A phenylalanine on an exposed strand was the landmark of this site on a putative thioesterase domain-containing protein from Chitinibacteraceae. A 67-residue minibinder paired one of its own strands with that edge and laid a helix against the neighboring loops. Structures and outcomes alike were computed, so every verdict on binding is a prediction and not a measurement.

Target sequence: MPVSDFAARWTARLQTGFPVLAAMQVTLRGDASGWSLHAPFDPNRNDHATAFGGSLSTLATIAGWLYTNEAAGGVVAADRVDVVIQSGNAHFVAPLHADLVATVLPVGDADLAAFRRTLARRGRARLAVHVSVGDGTAEAVRFTGQYVAVRLPERD

Starting binder sequence: GFYSFEVPLAEMPAALLQVNDAMQAVLDAGGTVDESFERISDDIIRFVVTFERDGEEETFEYIFRRQ

Folding the sequences together gives this model.
């Protein structure tokens, strides 16, 4: 499968902007209409031959962050928005013995529209994002993050 | 049970590594783990972990505070 421009740009941005994600060997697969984040098992394993809980949480968090950045990009230029996570919940239901796959559950159209409208009007908006992390079929972690997108002040 | 600790923010990485070790033991035993965090302020993070195994539940709360 050829790598989309969307996947190439985001993989580069994640690995360049976050040294820990480069160490985890995180890549984005897919395109703007449907994507997932991937990390190989071996650099993300613990000493018990399962995926390290910190890697699972990090991958879930970044997936929600990326989704929120993409949602905001329709309203504010990508270099003029900052996204932070305010809170999160991870429910670990099984160990993972395979490469890590994080999939974002799409936010409903009404919630996306409200998020974008609020960001445009007030310069600040919240978005709840649900992420599943597993091996691509079986779930190991259910994650929900509360993200805040903020329009940056104009400078130069 | 429920246990709550106030911990200097600088010690958060060490505390979370201990939580990670406990989580692995619970998952290996067939249990589940719920972790949540909330940024209360610029100086305070609330972290809560609940370990669940064989119908028993233990919850630990860490209030990480910048000194």
């Amino acid at each position: 499968m050829p790598v989309s421009d969307f996947a190439a740009r985001w993989t580069a941005r994640l690995q360049t902007g976050f040294p820990v994600l480069a160490a985890m060997q995180v890549t984005l697969r897919g395109d703007a209409s449907g994507w997932s984040l991937h990390a190989p098992f071996d650099p993300n394993r613990n000493d018990h031959a399962t995926a390290f809980g910190g890697s699972l949480s990090t991958l879930a968090t970044i997936a929600g962050w990326l989704y929120t950045n993409e949602a905001a990009g329709g309203v504010v230029a990508a270099d003029r928005v900052d996204v932070v996570i305010q809170s999160g919940n991870a429910h670990f239901v099984a160990p993972l013995h395979a490469d890590l796959v994080a999939t974002v559950l799409p936010v409903g159209d009404a919630d996306l529209a409200a998020f974008r409208r609020t960001l445009a009007r007030r310069g600040r908006a919240r978005l709840a994002v649900h992420v599943s992390v597993g091996d691509g079929t079986a779930e190991a972690v259910r994650f929900t993050g509360q993200y805040v997108a903020v329009r940056l002040p104009e400078r130069d | 049970g429920f246990y709550s600790f106030e911990v200097p923010l600088a010690e958060m990485p060490a505390a979370l590594l201990q939580v990670n070790d406990a989580m692995q033991a619970v998952l290996d035993a067939g249990g589940t783990v719920d972790e949540s965090f909330e940024r209360i302020s610029d100086d305070i993070i609330r972290f809560v972990v609940t370990f669940e195994r064989d119908g028993e539940e233990e919850t630990f709360e860490y209030i990480f505070r910048r000194q």

In the starting design, binder residues V33, E35, F37 and R39 made backbone hydrogen bonds to target F92, A90, G88 and Q86, respectively. From the binder helix, M23 and L27 leaned on target F92, N20 met target F52, and Q24 hydrogen-bonded to target N46 and T50. All mutations were made in the binder, and every residue numbered 46 or higher below belongs to the target.

Round 1 tested T32F/F37H, and relative to the start, predicted binding deteriorated. On the binder strand, F32 gained contact with target H91 and V93. H37 kept the backbone bond to G88 but lost the phenylalanine's packing against I85 and S87. The smaller, more polar ring probably suited that patch less well, although the two mutations were not tested apart.

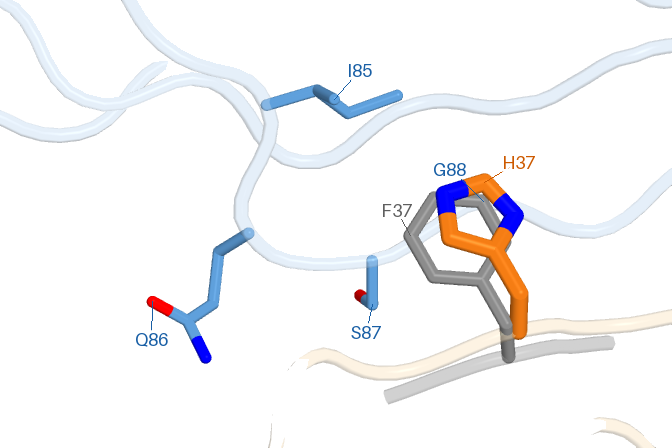
F37H beside target I85, Q86, S87 and G88, with the old side chain in gray, the new one in orange and target residues in blue. Only one of the repeated predictions is pictured each time, with dashes for its possible hydrogen bonds; the discussion ignores those that don't recur across predictions.

In round 2, N20V/V33Y weakened modelled binding to the target. V20 only grazed target F52, against which the asparagine had rested, while Y33 reproduced the valine's backbone bond and packing with F92. The larger ring found no new partner, and the loss at position 20 was a plausible cost. The starting design was retained.

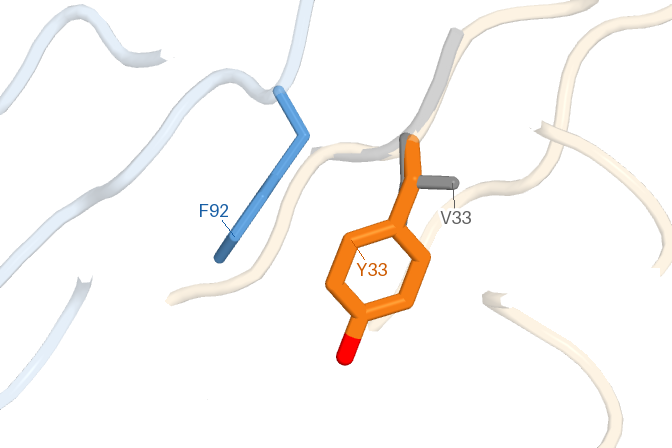
V33Y next to target F92.

For the Q24F/R39P variant of round 3, computed affinity declined. Phenylalanine could not replace the glutamine's hydrogen bonds to target N46 and T50. Proline, which has no backbone amide hydrogen, lost the strand pairing with Q86. Either loss could have explained the result, and neither mutation was kept.

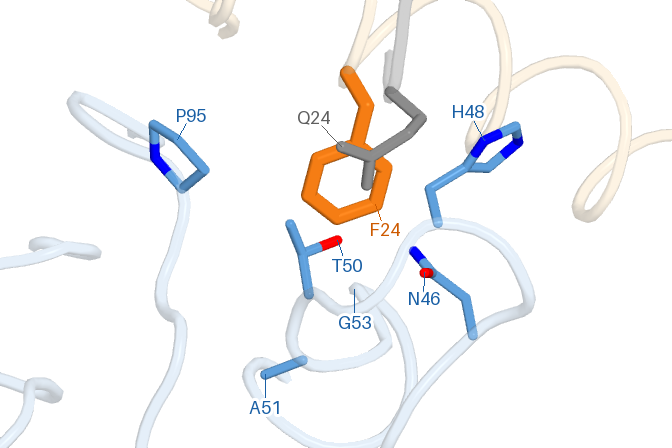
Q24F among target N46, H48, T50, A51, G53 and P95.

Round 4 brought N20D/R39I, and predicted binding went up. D20 stayed against target F52 and added hydrogen bonds to N46 and the backbone of G53, as befits a carboxylate, a strong acceptor. I39 preserved the pairing with Q86 and added a further hydrogen bond there. Binder L27 also reached V93 and A94, though binder D21 came near the like-charged D47. Both mutations were carried forward in the best design so far.

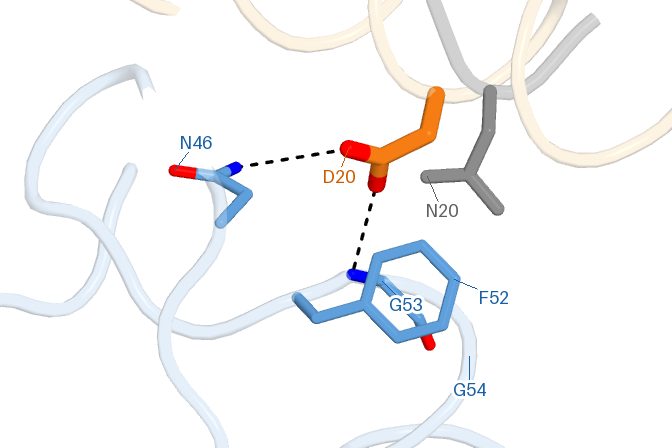
N20D with target N46, F52, G53 and G54.

In round 5, the modelled grip of the D20V/D34I variant loosened. V20 still touched target F52, but its hydrocarbon side chain could not bond to N46 or G53. On the strand, I34 likewise kept contact with target H91 while losing a hydrogen bond to it. Packing alone seemed a poor substitute for these polar links, and the pair was dropped.

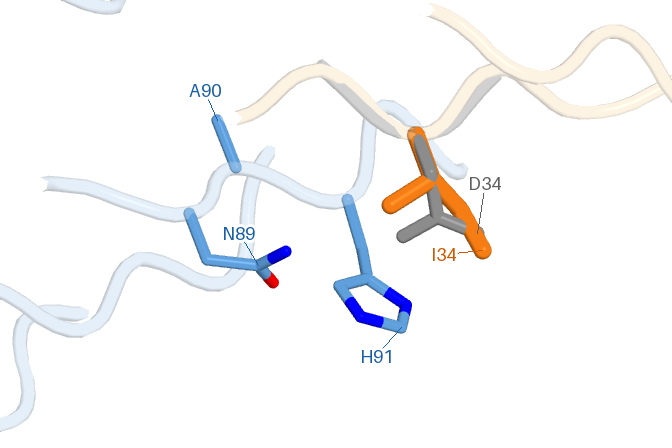
D34I alongside target N89, A90 and H91.

With L27I/F37Y in round 6, the binder was predicted to bind far less avidly than the best design so far. I27 lost touch with target V93 but retained F92, A94 and P95. Y37 gained a hydrogen bond to T61 and gave up packing against S87. The hydroxyl may have been awkward to accommodate, and beta-branched isoleucine generally suits a helix less well than leucine.

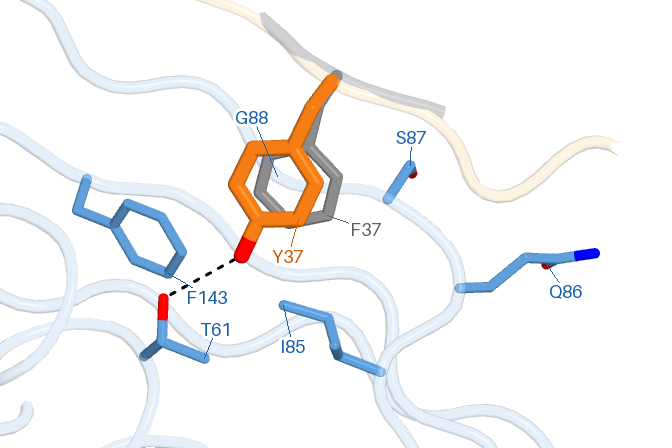
F37Y amid target T61, I85, Q86, S87, G88 and F143.

Round 7 tested T32L/F37L, and relative to the best design so far, computed binding deteriorated sharply. L37 held the backbone bond to target G88 but lost the packing against I85, S87 and G88, while L32 kept V93 and let go of H91. Hydrophobicity alone appeared insufficient at position 37, where leucine lacked the reach and flat face of a phenyl ring.

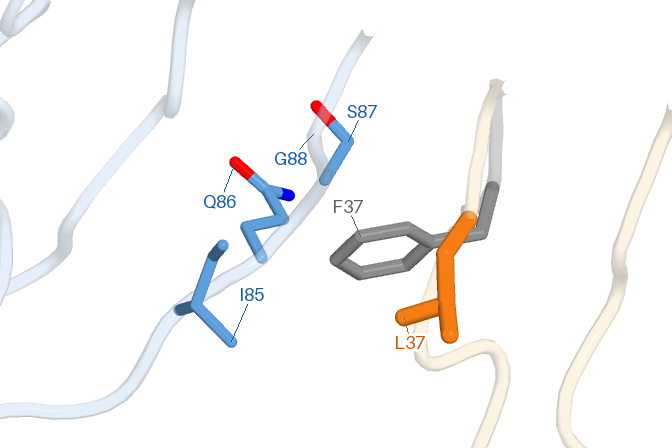
F37L opposite target I85, Q86, S87 and G88.

In round 8, A15V/E35Q strengthened predicted binding. Position 15, in the helix, had no steady contact with the target before or after. Q35 kept the backbone pairing with A90 and the packing on F92, but lost a hydrogen bond to N89. The contacts did not explain the gain, though removing a charge beside an aromatic ring may have helped. Both mutations joined the best design so far.

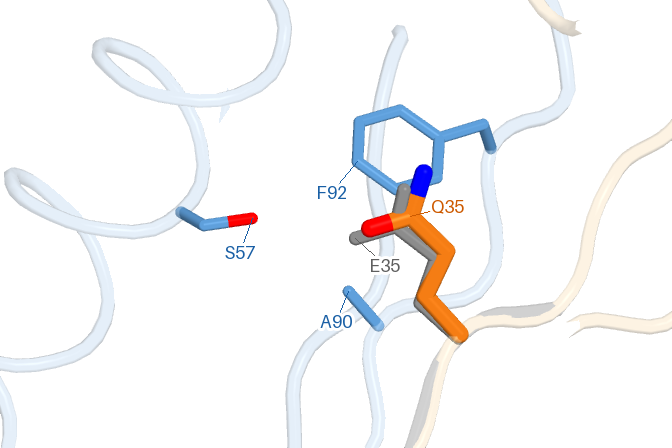
E35Q near target S57, A90 and F92.

For the L27I/F37L variant of round 9, modelled affinity declined steeply. I27 touched the same target residues as leucine had, F92 through P95, whereas L37 again lost the packing along I85, S87 and G88. The parallel with round 7 pointed toward the missing ring, without clearing the isoleucine.

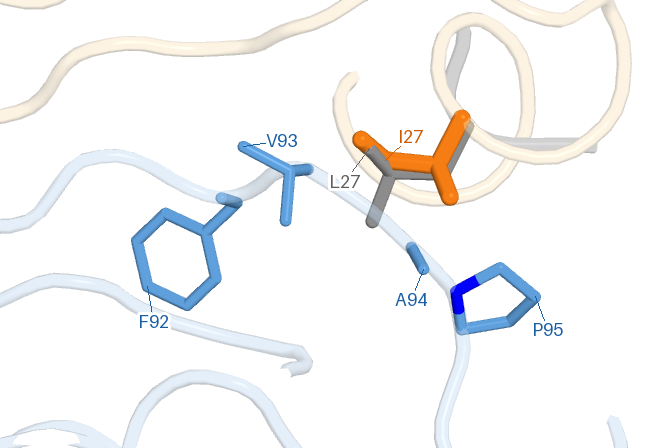
L27I against target F92, V93, A94 and P95.

Round 10 brought D20E/D34T, and predicted binding stayed about where it was. E20 preserved the contact with target F52 and the bond to the G53 backbone, and also bonded to N46, suggesting that either carboxylate could serve. T34 exchanged a hydrogen bond to N89 for one to H91. The round 8 design remained in place.

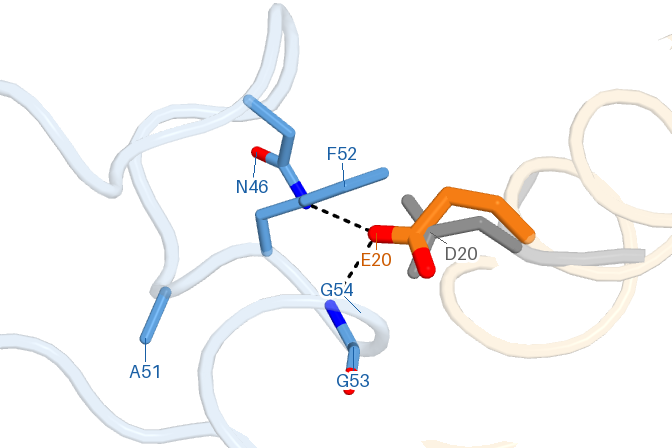
D20E with target N46, A51, F52, G53 and G54.

In round 11, the computed grip of the D20P/E38R variant loosened greatly. P20 still met target F52 but lost the bond to G53, and binder L17 and L27 slipped from F52 and A94, respectively. R38 lay against S87 just as glutamate had. Proline probably disturbed the helix as well as removing an acceptor, though the charge reversal could also have contributed.

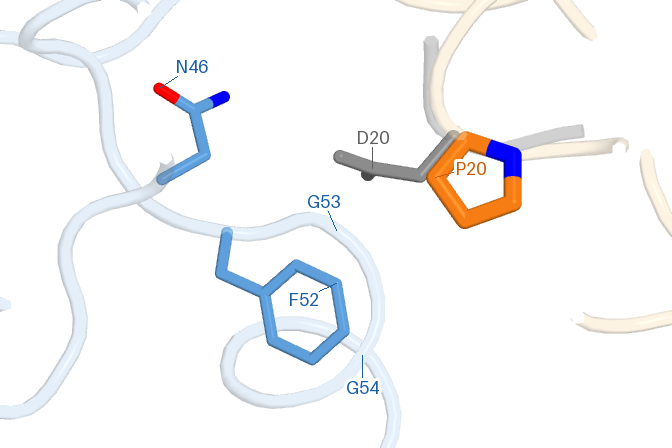
D20P beside target N46, F52, G53 and G54.

With L27T/Q35L in round 12, the binder was expected to bind far less avidly. L27 had spanned target F92, V93, A94 and P95, whereas the short, polar threonine merely brushed P95. L35 maintained the contacts with A90 and F92 and regained a backbone-mediated bond to N89. The uncovered nonpolar patch was therefore the likelier cause.

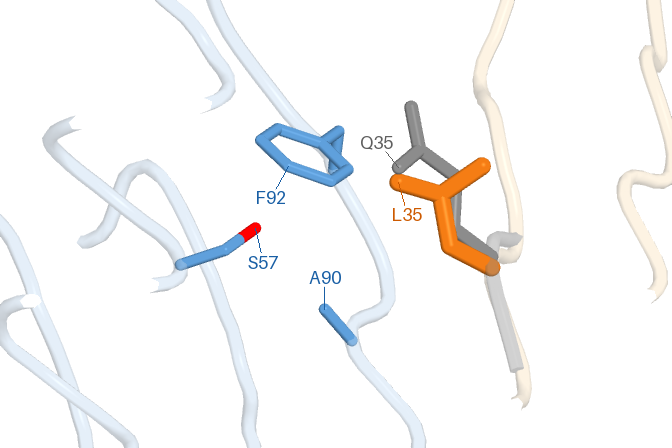
Q35L near target S57, A90 and F92.

Round 13 tested M23L/Q35E, and relative to the best design so far, predicted binding persisted essentially unchanged. L23 took over the methionine's contact with target F92, and E35 kept both A90 and F92. Since the charge returned without evident cost in this pairing, glutamine could not safely be credited with the gain in round 8. Neither mutation was adopted.

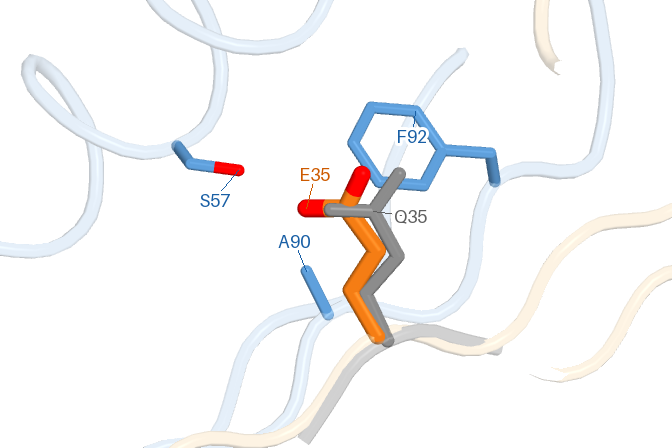
Q35E with target S57, A90 and F92.

In round 14, M23A/D34T greatly weakened modelled binding. Alanine was too short to reach target F92 from the helix, and T34 again switched its hydrogen bond from N89 to H91. Because D34T had been tolerated in round 10, albeit with a different partner, the gap left at position 23 seemed the main liability.

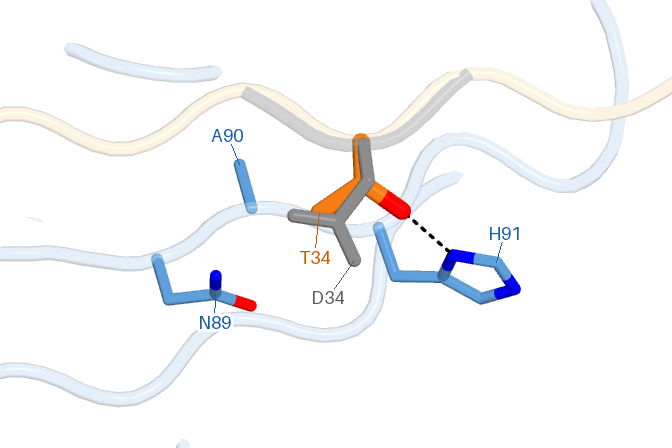
D34T alongside target N89, A90 and H91.

For the D34S/I39N variant of round 15, computed affinity declined. S34 made the same switch to target H91 as threonine had. N39 kept the backbone pairing with Q86 but lost the isoleucine's packing against it. That contact may have mattered, as may asparagine's lower preference for strands.

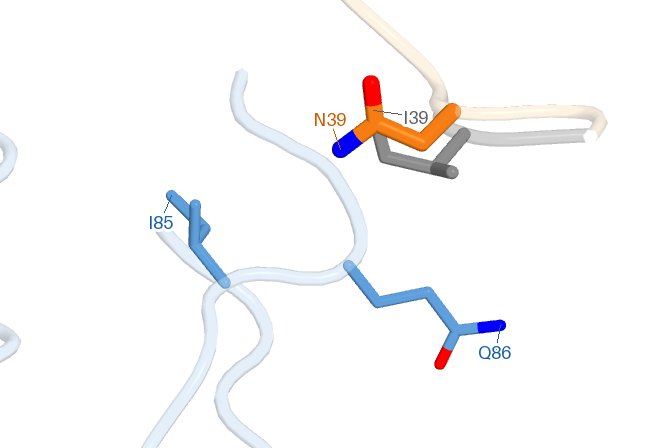
I39N next to target I85 and Q86.

Round 16 brought D28L/T32V, and predicted binding went up. On the helix, D28 had scarcely reached target P95, whereas leucine settled against both P95 and T50. V32, similar in shape to threonine but lacking its hydroxyl, kept V93 and added H91. Binder Q24 also gained a bond to the A51 backbone. Broader nonpolar contact was a reasonable explanation, and the two mutations were carried forward together.

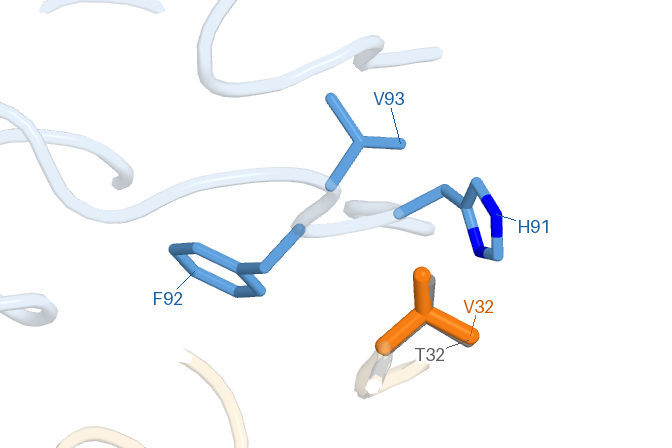
T32V beside target H91, F92 and V93.

In round 17, the modelled grip of the M23V/G31I variant loosened severely. Valine, like alanine before it, failed to reach target F92. In the binder loop, I31 lost the glycine's faint contact with V93, and the bond from binder Q24 to A51 disappeared. Both the shortened side chain and the loss of a flexible glycine could have been costly.

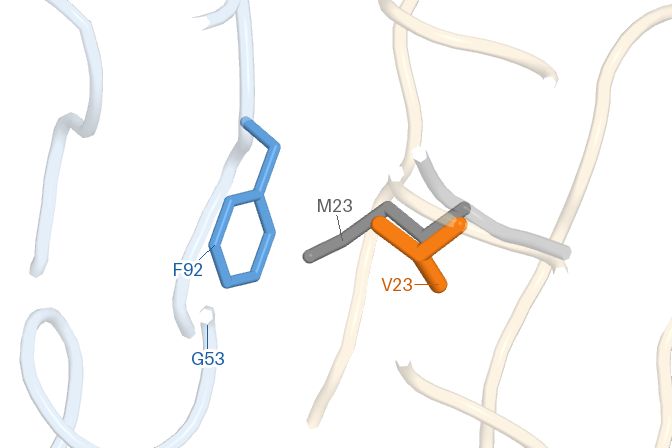
M23V with target G53 and F92.

The best design overall was that of round 16, which carried A15V/N20D/D28L/T32V/E35Q/R39I. It was predicted to bind far better than the start, and its interface was modelled with confidence.

Final binder sequence: GFYSFEVPLAEMPAVLLQVDDAMQAVLLAGGVVDQSFEIISDDIIRFVVTFERDGEEETFEYIFRRQ

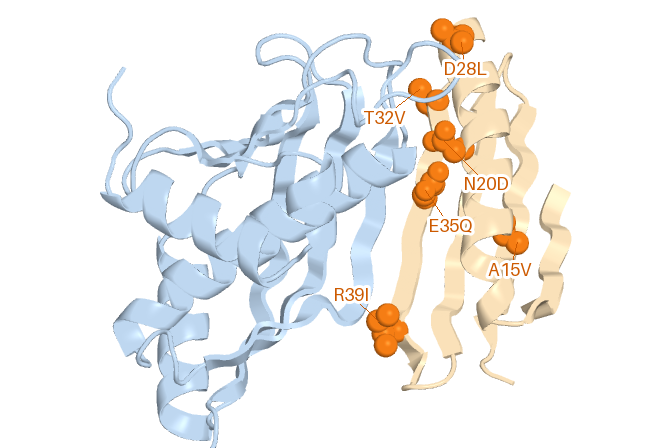
The whole final complex, with the target in pale blue, the binder in pale orange and the side chains that differ from the start as orange spheres.

Although mutations always came in pairs, the predictions consistently favored a binder strand paired with the target edge from Q86 to F92, through binder positions 33, 35, 37 and 39. They favored phenylalanine at 37 against target I85, S87 and G88, methionine or leucine at 23 against F92, and leucine at 27 across F92, A94 and P95. On the polar side, they favored a carboxylate at binder position 20 for target N46 and the G53 backbone, with glutamine at 24 near T50. Leucine at 28, valine at 32 and isoleucine at 39 accompanied predicted gains at the margins. The changes to avoid, on the same computed evidence, were proline in the helix or paired strand, short side chains at 23 or 27, nonpolar residues at 20 or 24, and histidine, tyrosine or leucine in place of binder F37.